An arginine in a loop of the target, an RNA-binding protein from Bacteroidota, lies against two phenylalanines of the starting antibody Fv and hydrogen-bonds to an asparagine, all in the light chain. The rest of the site spans strands, loops and a short helix. All structures and binding outcomes described here are computed, not measured.

Target: MRVDKFIWCVRFFKTRSLAGEQVRGGKVLLAGLPVKSSRDIKSGDCITIKRHGFDQLYEVLSIPKSRIGAKLVEDYVVNRTPQEELDKEEFLKLARNITRQKGLGRPTKKDRRDIEGFSDS

Starting Fv: VH: EVQLQESGPSLVKPSQTLSLTCSVTGDSITGGAWNWIRKFPGNKLEYMGYIHSSGSTYYNPSLKSRISITRDTSKNQYYLQLNSVTTEDTATYYCARSGKYRVIKYWGQGTTLTVSS VL: DVLMTQTPLSLPVSLGDQASISCRSSQSLSYAGFQTFLEWYLQKPGQSPKLLIYKTSERASGVPDRFSGSGSGTDFTLKISRVEAEDLGVYYCFQNFGGRYTFGAGTKLELK

Predicted complex (target, then binder):
């Protein structure tokens, strides 16, 4: 299965078109290196997805026949993301929520203390 | 809660095929990954392989020519076959289901199988 | 081909002692700058093995906080801050990254 199809099948991206764009944009790495959209994925492959401000690392367990339901994703890939990257993701989520509550676009000094107190979950 | 129970013969002769059944209750084997592990006399553990919910398999390379793991989803059972056994295959055999991060989360009670003339 | 070397193979203790078990891999378990995850299992007498530690340092549900895991690269450690009678048995490290599934030889924690 092509990597651009695979990352859509396991729900890393909402659409095939977006998945293809991310591969061509160098946001999908295999063994730490950008890949062509046509690269076949096999069990044991390690995929990095470069997100906004954090990276996700997955090990491939099995190749699905088609796009799978969200409940099944853990059967096909193992989340190997380091805790540092998980913490970055959670920090960015908290910062966005505080910014929307204030309507100003930038967190205050108090909001930064609240964000900094939020750790891995 | 997921429960697993091994069953099969307790004695097999050298050169024969070892065959074990894992019966699963409390969850469907159409999800997750389903493992076989064995413990030798002297307490050494060996990971043997798994069958994935898709039906695909992984086998320990040391066993790859002799091992087969299959399933029957209608019975909610999966199976171990080990061909051409020797006395070195005498062990306690465990079936087990993986959890998150491929941890081996749920274990059967184990069944002891002796290979002897 | 990854070998997991546990030391010691036998660890006699008194109740209340601190215990430390080492697990060393023959190759680094890191990938692209990310660490692979190591697991620890305990098999108590008459029971099946049970998960203690996953992701190198995370305690499984119901595991007391006297158990702690640490390490990176090739060197990993399980510590028990105060050994209790229920902690006796055989401890195994396990790695499952990169299609390589390997147990250490085990460490028997037993009373002196």
């Amino acid at each position: 299965m092509r990597v651009d199809k695979f990352i859509w099948c396991v729900r890393f991206f909402k659409t095939r078109s977006l998945a293809g764009e991310q591969v061509r944009g160098g946001k999908v790495l295999l063994a730490g290196l950008p890949v062509k959209s046509s690269r076949d994925i096999k069990s044991g492959d390690c995929i990095t997805i470069k997100r906004h401000g954090f990276d996700q690392l997955y090990e491939v367990l099995s190749i699905p026949k088609s796009r799978i339901g969200a409940k099944l994703v853990e059967d096909y890939v193992v989340n190997r993301t380091p805790q540092e990257e998980l913490d970055k993701e959670e920090f960015l989520k908290l910062a966005r929520n505080i910014t929307r509550q204030k309507g100003l676009g930038r967190p205050t000094k108090k909001d930064r203390r609240d964000i900094e107190g939020f750790s891995d979950s | 809660e997921v429960q697993l129970q091994e069953s099969g013969p307790s004695l097999v002769k050298p050169s024969q095929t070892l065959s074990l059944t894992c019966s699963v209750t409390g969850d469907s084997i159409t999800g997750g990954a389903w493992n076989w592990i064995r413990k030798f006399p002297g307490n050494k553990l060996e990971y043997m392989g798994y069958i994935h919910s898709s039906g695909s398999t992984y086998y320990n390379p040391s066993l790859k020519s002799r091992i087969s793991i299959t399933r029957d989803t209608s019975k909610n059972q999966y199976y171990l076959q080990l061909n051409s056994v020797t006395t070195e295959d005498t062990a306690t055999y465990y079936c087990a289901r993986s959890g998150k991060y491929r941890v081996i989360k749920y274990w059967g009670q184990g069944t002891t199988l002796t290979v002897s003339s | 081909d990854v070998l997991m070397t546990q030391t010691p193979l036998s660890l006699p203790v008194s109740l209340g002692d601190q215990a430390s078990i080492s697990c060393r891999s023959s190759q680094s378990l890191s990938y692209a700058g990310f660490q692979t995850f190591l697991e620890w299992y305990l098999q108590k007498p008459g029971q099946s093995p049970k998960l203690l530690i996953y992701k190198t340092s995370e305690r499984a549900s119901g595991v007391p906080d006297r158990f702690s895991g640490s390490g990176s690269g090739t060197d990993f450690t399980l510590k028990i801050s105060r050994v209790e009678a229920e902690d006796l048995g055989v401890y195994y490290c396990f790695q499952n990254f990169g299609g390589r599934y390997t147990f250490g030889a085990g460490t028997k924690l037993e009373l002196k």

Numbering is sequential along each chain. Antibody residues are marked heavy or light, and unmarked residues belong to the target. Each mutant is compared with the baseline, the best design so far.

Light N96I replaces the asparagine that hydrogen-bonds to Arg80 through both side chain and backbone. The edit is predicted to impair binding. Isoleucine only grazes Arg80, and contacts elsewhere with Cys46, Glu74 and Asp75 lapse. The arginine probably needs a polar partner here.

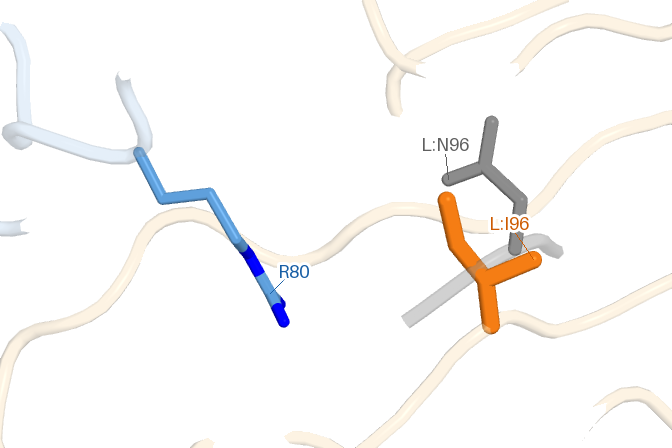
Light N96I is shown beside Arg80, with the old side chain gray, the new one orange and the target blue. Dashes in these pictures mark polar contacts in a single prediction; the discussion ignores those that don't recur across predictions.

Light A32P/G99F changes an alanine with no stable target contact and a glycine that just reaches Glu59. The predicted effect is strongly negative. No reliable pose emerges, so contacts cannot explain the loss, and neither edit can be singled out.

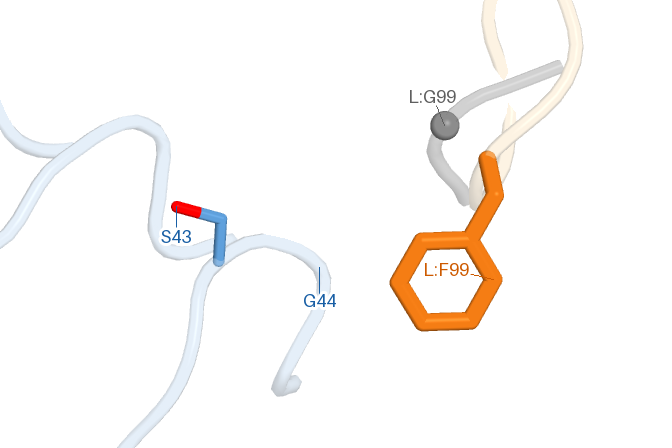
Light G99F is overlaid on the baseline pose near Ser43 and Gly44.

Heavy Y101V/light F34W alters aromatic residues resting on Asn79 and Leu57, respectively. The pair is computed to be unfavorable. The valine backbone bonds to Arg80 and tryptophan adds Pro82 and Glu85 to its Leu57 contact, but packing on Asn79 and Glu74 disappears. The new contacts apparently do not repay the losses.

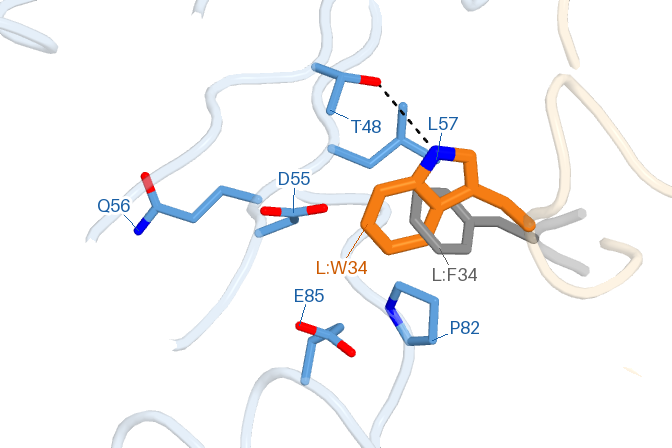
Light F34W is shown with Thr48, Leu57, Pro82 and Glu85.

Light K55W puts tryptophan in place of a CDR-L2 lysine that has no lasting contact with the target. The result is a large predicted loss. The complex cannot be modelled with confidence, which leaves the cause open.

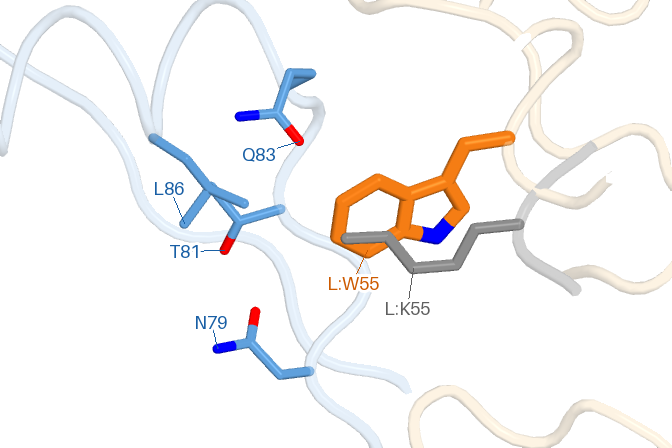
Light K55W appears near Asn79, Thr81, Gln83 and Leu86.

Heavy S53F enlarges a CDR-H2 serine that brushes Asp75. It is expected to hurt binding. The ring lies against Asp75 and Tyr76, but heavy Gly32 loses its backbone bond to Asp75 and heavy Lys100 its packing on Glu74. The added bulk may unsettle the neighboring loops.

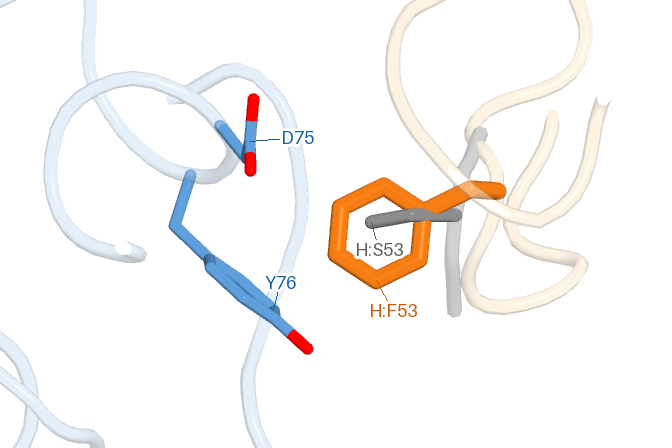
Heavy S53F is drawn with Asp75 and Tyr76.

Heavy S56D/light Y31L changes a serine hydrogen-bonded to Ser62 and a tyrosine lying against Ala31 and Cys46. This mutant is predicted to improve binding and becomes the baseline. Aspartate keeps the Ser62 bond and leucine keeps only the Cys46 contact, while heavy Lys100 no longer packs against Glu74. A carboxylate may accept the hydrogen bond from Ser62 more strongly, but the gain cannot be assigned to either edit.

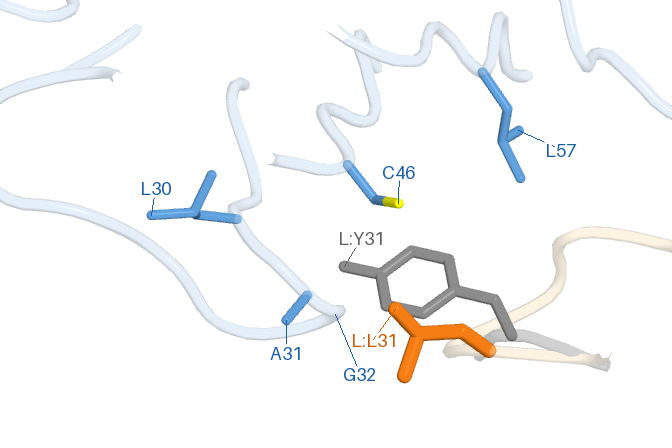
Light Y31L is shown among Leu30, Ala31, Gly32, Cys46 and Leu57.

Heavy S54T adds a methyl group to a serine that bonds to Ser62 and touches Tyr76. The predicted effect is negative. Both contacts survive, but the bond from heavy Gly32 to Asp75 is lost, suggesting that a branched side chain disturbs the fit nearby.

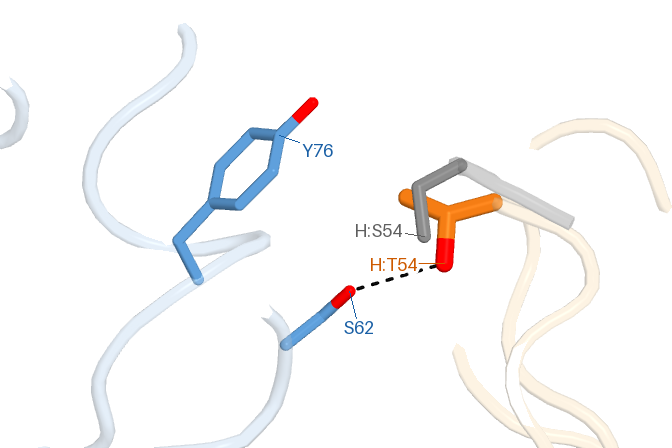
Heavy S54T appears with Ser62 and Tyr76.

Heavy D56N/light F34Y neutralizes the aspartate bonded to Ser62 and adds a hydroxyl to a ring now nestled among Cys46, Leu57, Tyr58 and Arg80. The combination is predicted to impair binding. Asparagine holds Ser62 and adds a bond to the Ile63 backbone, whereas tyrosine retains only Leu57. The hydroxyl may suit this largely nonpolar patch poorly, though the lost charge could also matter.

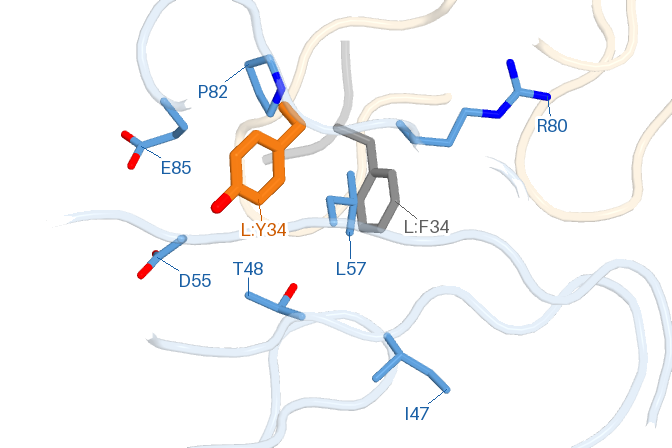
Light F34Y is shown with Ile47, Leu57, Arg80 and nearby target residues.

Light K55Y/G98T replaces the CDR-L2 lysine, still without a steady partner, and a glycine whose backbone bonds to Glu59. The mutant is computed to be highly unfavorable. Its pose is too uncertain for contacts to be read. Both aromatic replacements at light 55 accompany this result, although here the threonine could also be responsible.

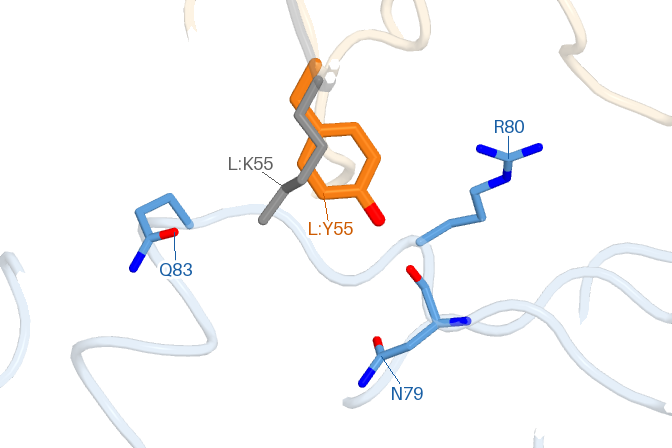
Light K55Y is overlaid on the baseline pose near Asn79, Arg80 and Gln83.

Light G99M gives a side chain to a CDR-L3 glycine whose backbone now bonds to Glu59. The edit is expected to help and is carried forward. Methionine keeps that bond and reaches Ser43 and Gly44, while light Phe97 packs against Glu59 again. The flexible side chain probably covers surface that glycine leaves bare.

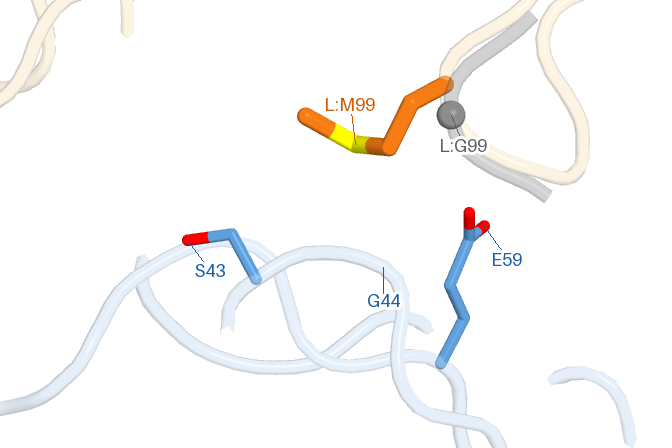
Light G99M is drawn with Ser43, Gly44 and Glu59.

Heavy G32L replaces the CDR-H1 glycine that bonds to Asp75 through its backbone. The outcome is a predicted loss. Leucine touches Asp75 without making the hydrogen bond, and a hydrocarbon contact is likely a poor substitute beside a carboxylate.

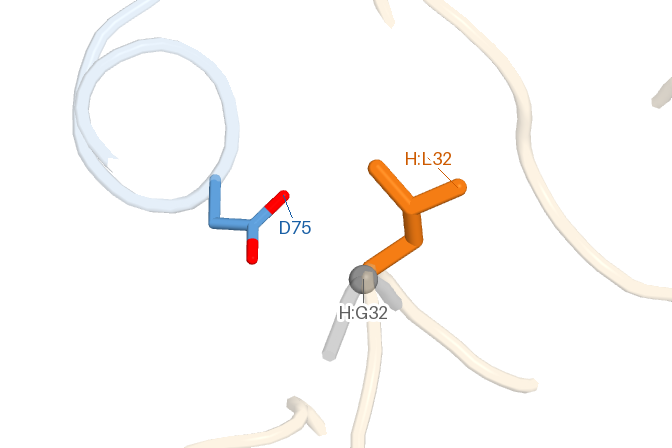
Heavy G32L is shown beside Asp75.

Heavy H52Y exchanges a histidine that contacts Ser62, Asp75 and Tyr76 and bonds to the Asp75 backbone. It is predicted to impair binding severely. Yet tyrosine retains these contacts and adds Leu61 and a bond to the Tyr76 backbone, while light Phe34 gains Ile47. The contacts do not explain the result, though the larger ring may fit only with strain.

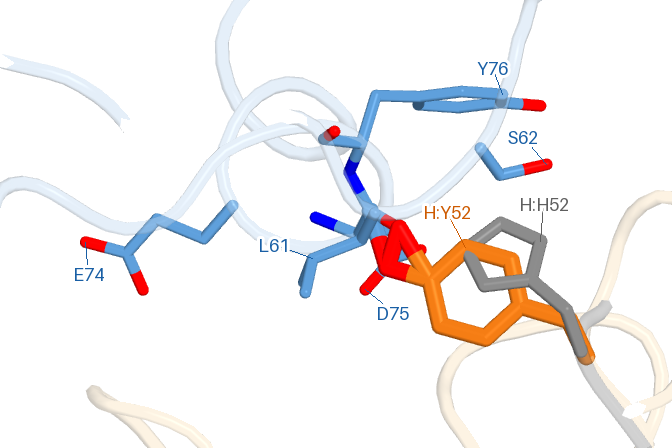
Heavy H52Y appears among Leu61, Ser62, Glu74, Asp75 and Tyr76.

Light G33V/Y101K changes a glycine that skims Leu57 and Pro82 and a tyrosine in marginal contact with Leu61. The pair is expected to hurt considerably. Valine meets Leu57 and lysine forms a salt bridge with Glu59, but the pose shifts. The heavy chain gains contacts along Leu61 to Ile63 and loses others at Asp75 and Tyr76, and light Phe34 leaves Cys46. This rearrangement probably outweighs the salt bridge.

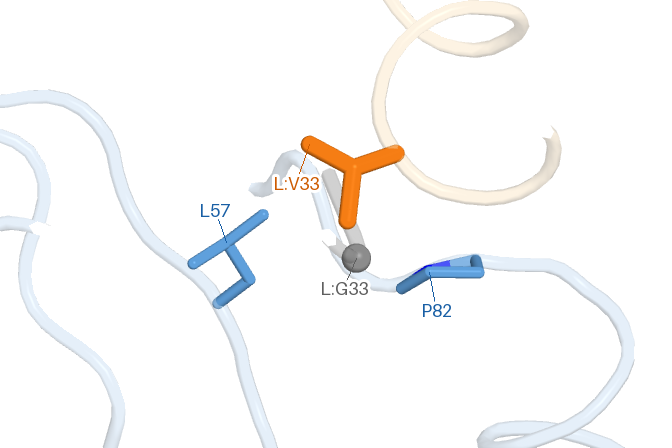
Light G33V is shown with Leu57 and Pro82.

Heavy R102N shortens a CDR-H3 arginine lying on Leu61 and Val78. The predicted effect is positive, and the mutant becomes the baseline. Asparagine keeps both contacts, light Phe34 gains Ile47, and light Asn96 loses its backbone bond to Arg80. A compact, neutral residue may be less costly than a charged one against the hydrophobic Leu61 and Val78.

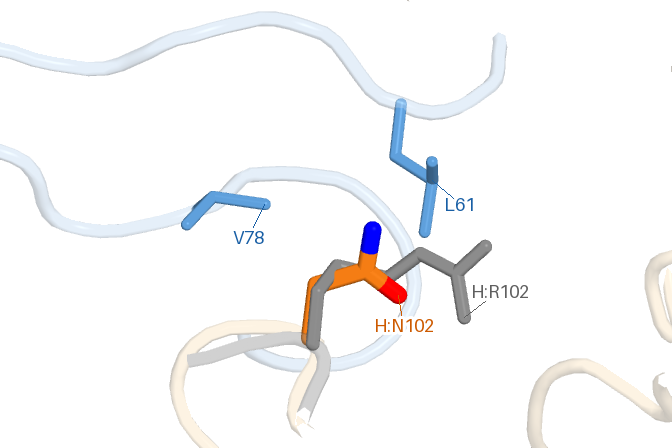
Heavy R102N is drawn with Leu61 and Val78.

Light M99G removes the methionine side chain that rests on Ser43 and Gly44. The reversion is computed to be unfavorable. Glycine makes a backbone bond to Glu59 but cannot reach the other two residues, supporting the inference that the methionine's packing is useful.

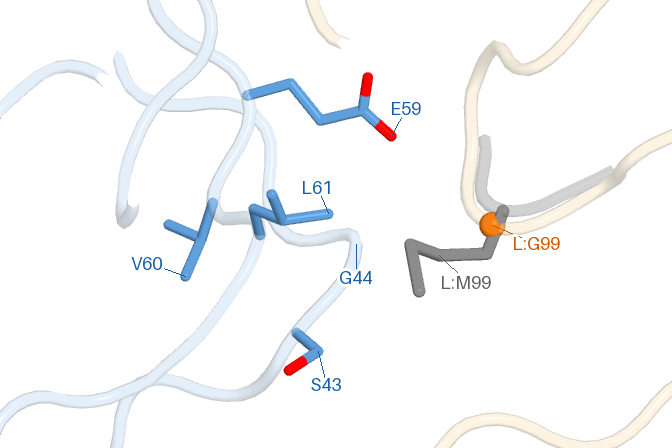
Light M99G appears with Ser43, Gly44, Glu59, Val60 and Leu61.

Heavy N102G/light A32G removes the asparagine side chain lying on Leu61 and Val78 and a methyl group that now touches Ala31. The predicted effect is negative. Heavy Gly102 scarcely reaches Val78, and light Gly32 has no persistent contact. Lost packing at either position could account for the result.

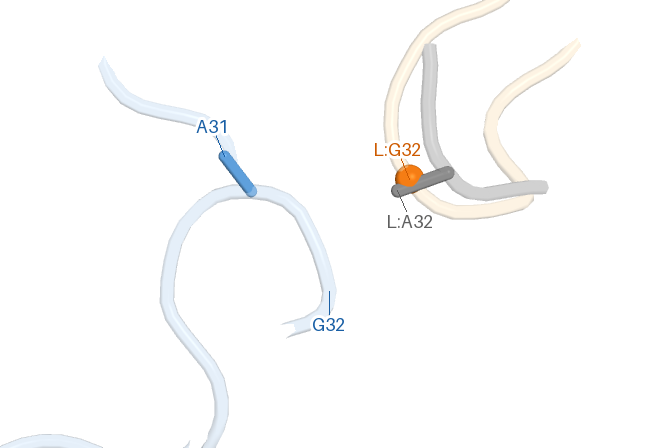
Light A32G is shown beside the target's Ala31 and Gly32.

Heavy D56T replaces the aspartate that hydrogen-bonds to Ser62. The edit is expected to hurt binding. Threonine makes the bond too, so the contacts alone offer no explanation. Since serine and asparagine also make it, any advantage of aspartate plausibly comes from its charge.

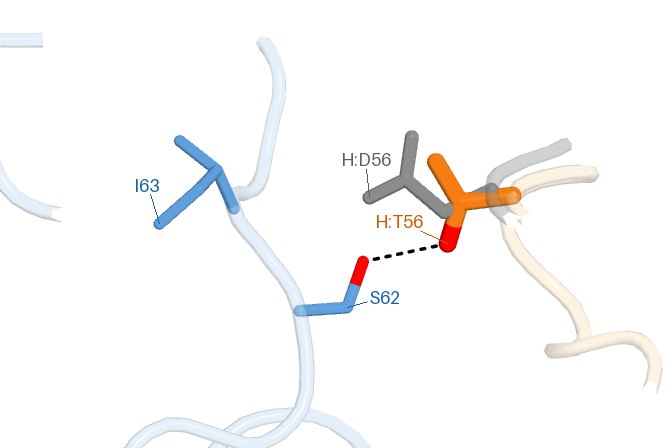
Heavy D56T is drawn with Ser62 and Ile63.

The best design carries heavy S56D/R102N and light Y31L/G99M. Together these edits give a large predicted gain over the starting Fv, with a confidently modelled interface.

Final Fv: VH: EVQLQESGPSLVKPSQTLSLTCSVTGDSITGGAWNWIRKFPGNKLEYMGYIHSSGDTYYNPSLKSRISITRDTSKNQYYLQLNSVTTEDTATYYCARSGKYNVIKYWGQGTTLTVSS VL: DVLMTQTPLSLPVSLGDQASISCRSSQSLSLAGFQTFLEWYLQKPGQSPKLLIYKTSERASGVPDRFSGSGSGTDFTLKISRVEAEDLGVYYCFQNFGMRYTFGAGTKLELK

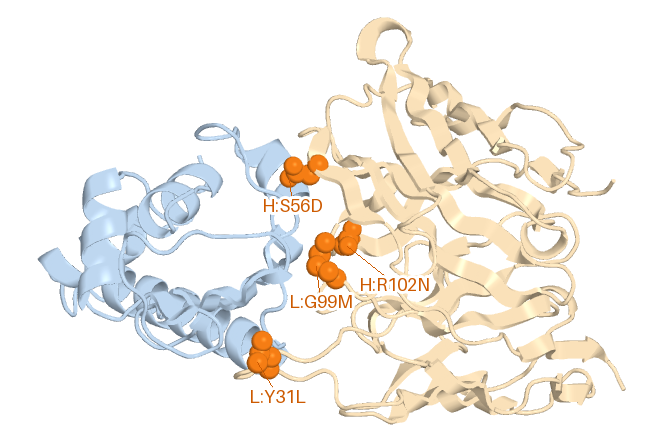
The final complex shows the target in pale blue and the Fv in pale orange, with side chains that differ from the start as orange spheres.

Against this target, the predictions favor a light chain that surrounds Arg80 with phenylalanines at light 34, 37 and 97 and offers it a hydrogen bond from light Asn96. Light Phe34 and light Leu31 cover the nonpolar surface around Cys46, the backbone of light Gly98 holds Glu59, and a flexible methionine at light 99 extends the interface to Ser43 and Gly44. In the heavy chain the predictions favor polar residues of modest size: histidine at 52 against Asp75 and Tyr76, serine at 54 and aspartate at 56 bonded to Ser62, and a neutral asparagine at 102 that still reaches Leu61 and Val78. Heavy 32 is best left as glycine, with its backbone bonded to Asp75.

The predictions disfavor added bulk at heavy 32, 52, 53 and 54, a hydrophobic replacement for light Asn96, and aromatic residues at light 55. Larger aromatic side chains at light 34 also look unpromising, though they appear only in paired edits. Extra contacts alone do not secure a predicted gain, particularly when they displace existing hydrogen bonds or shift the pose.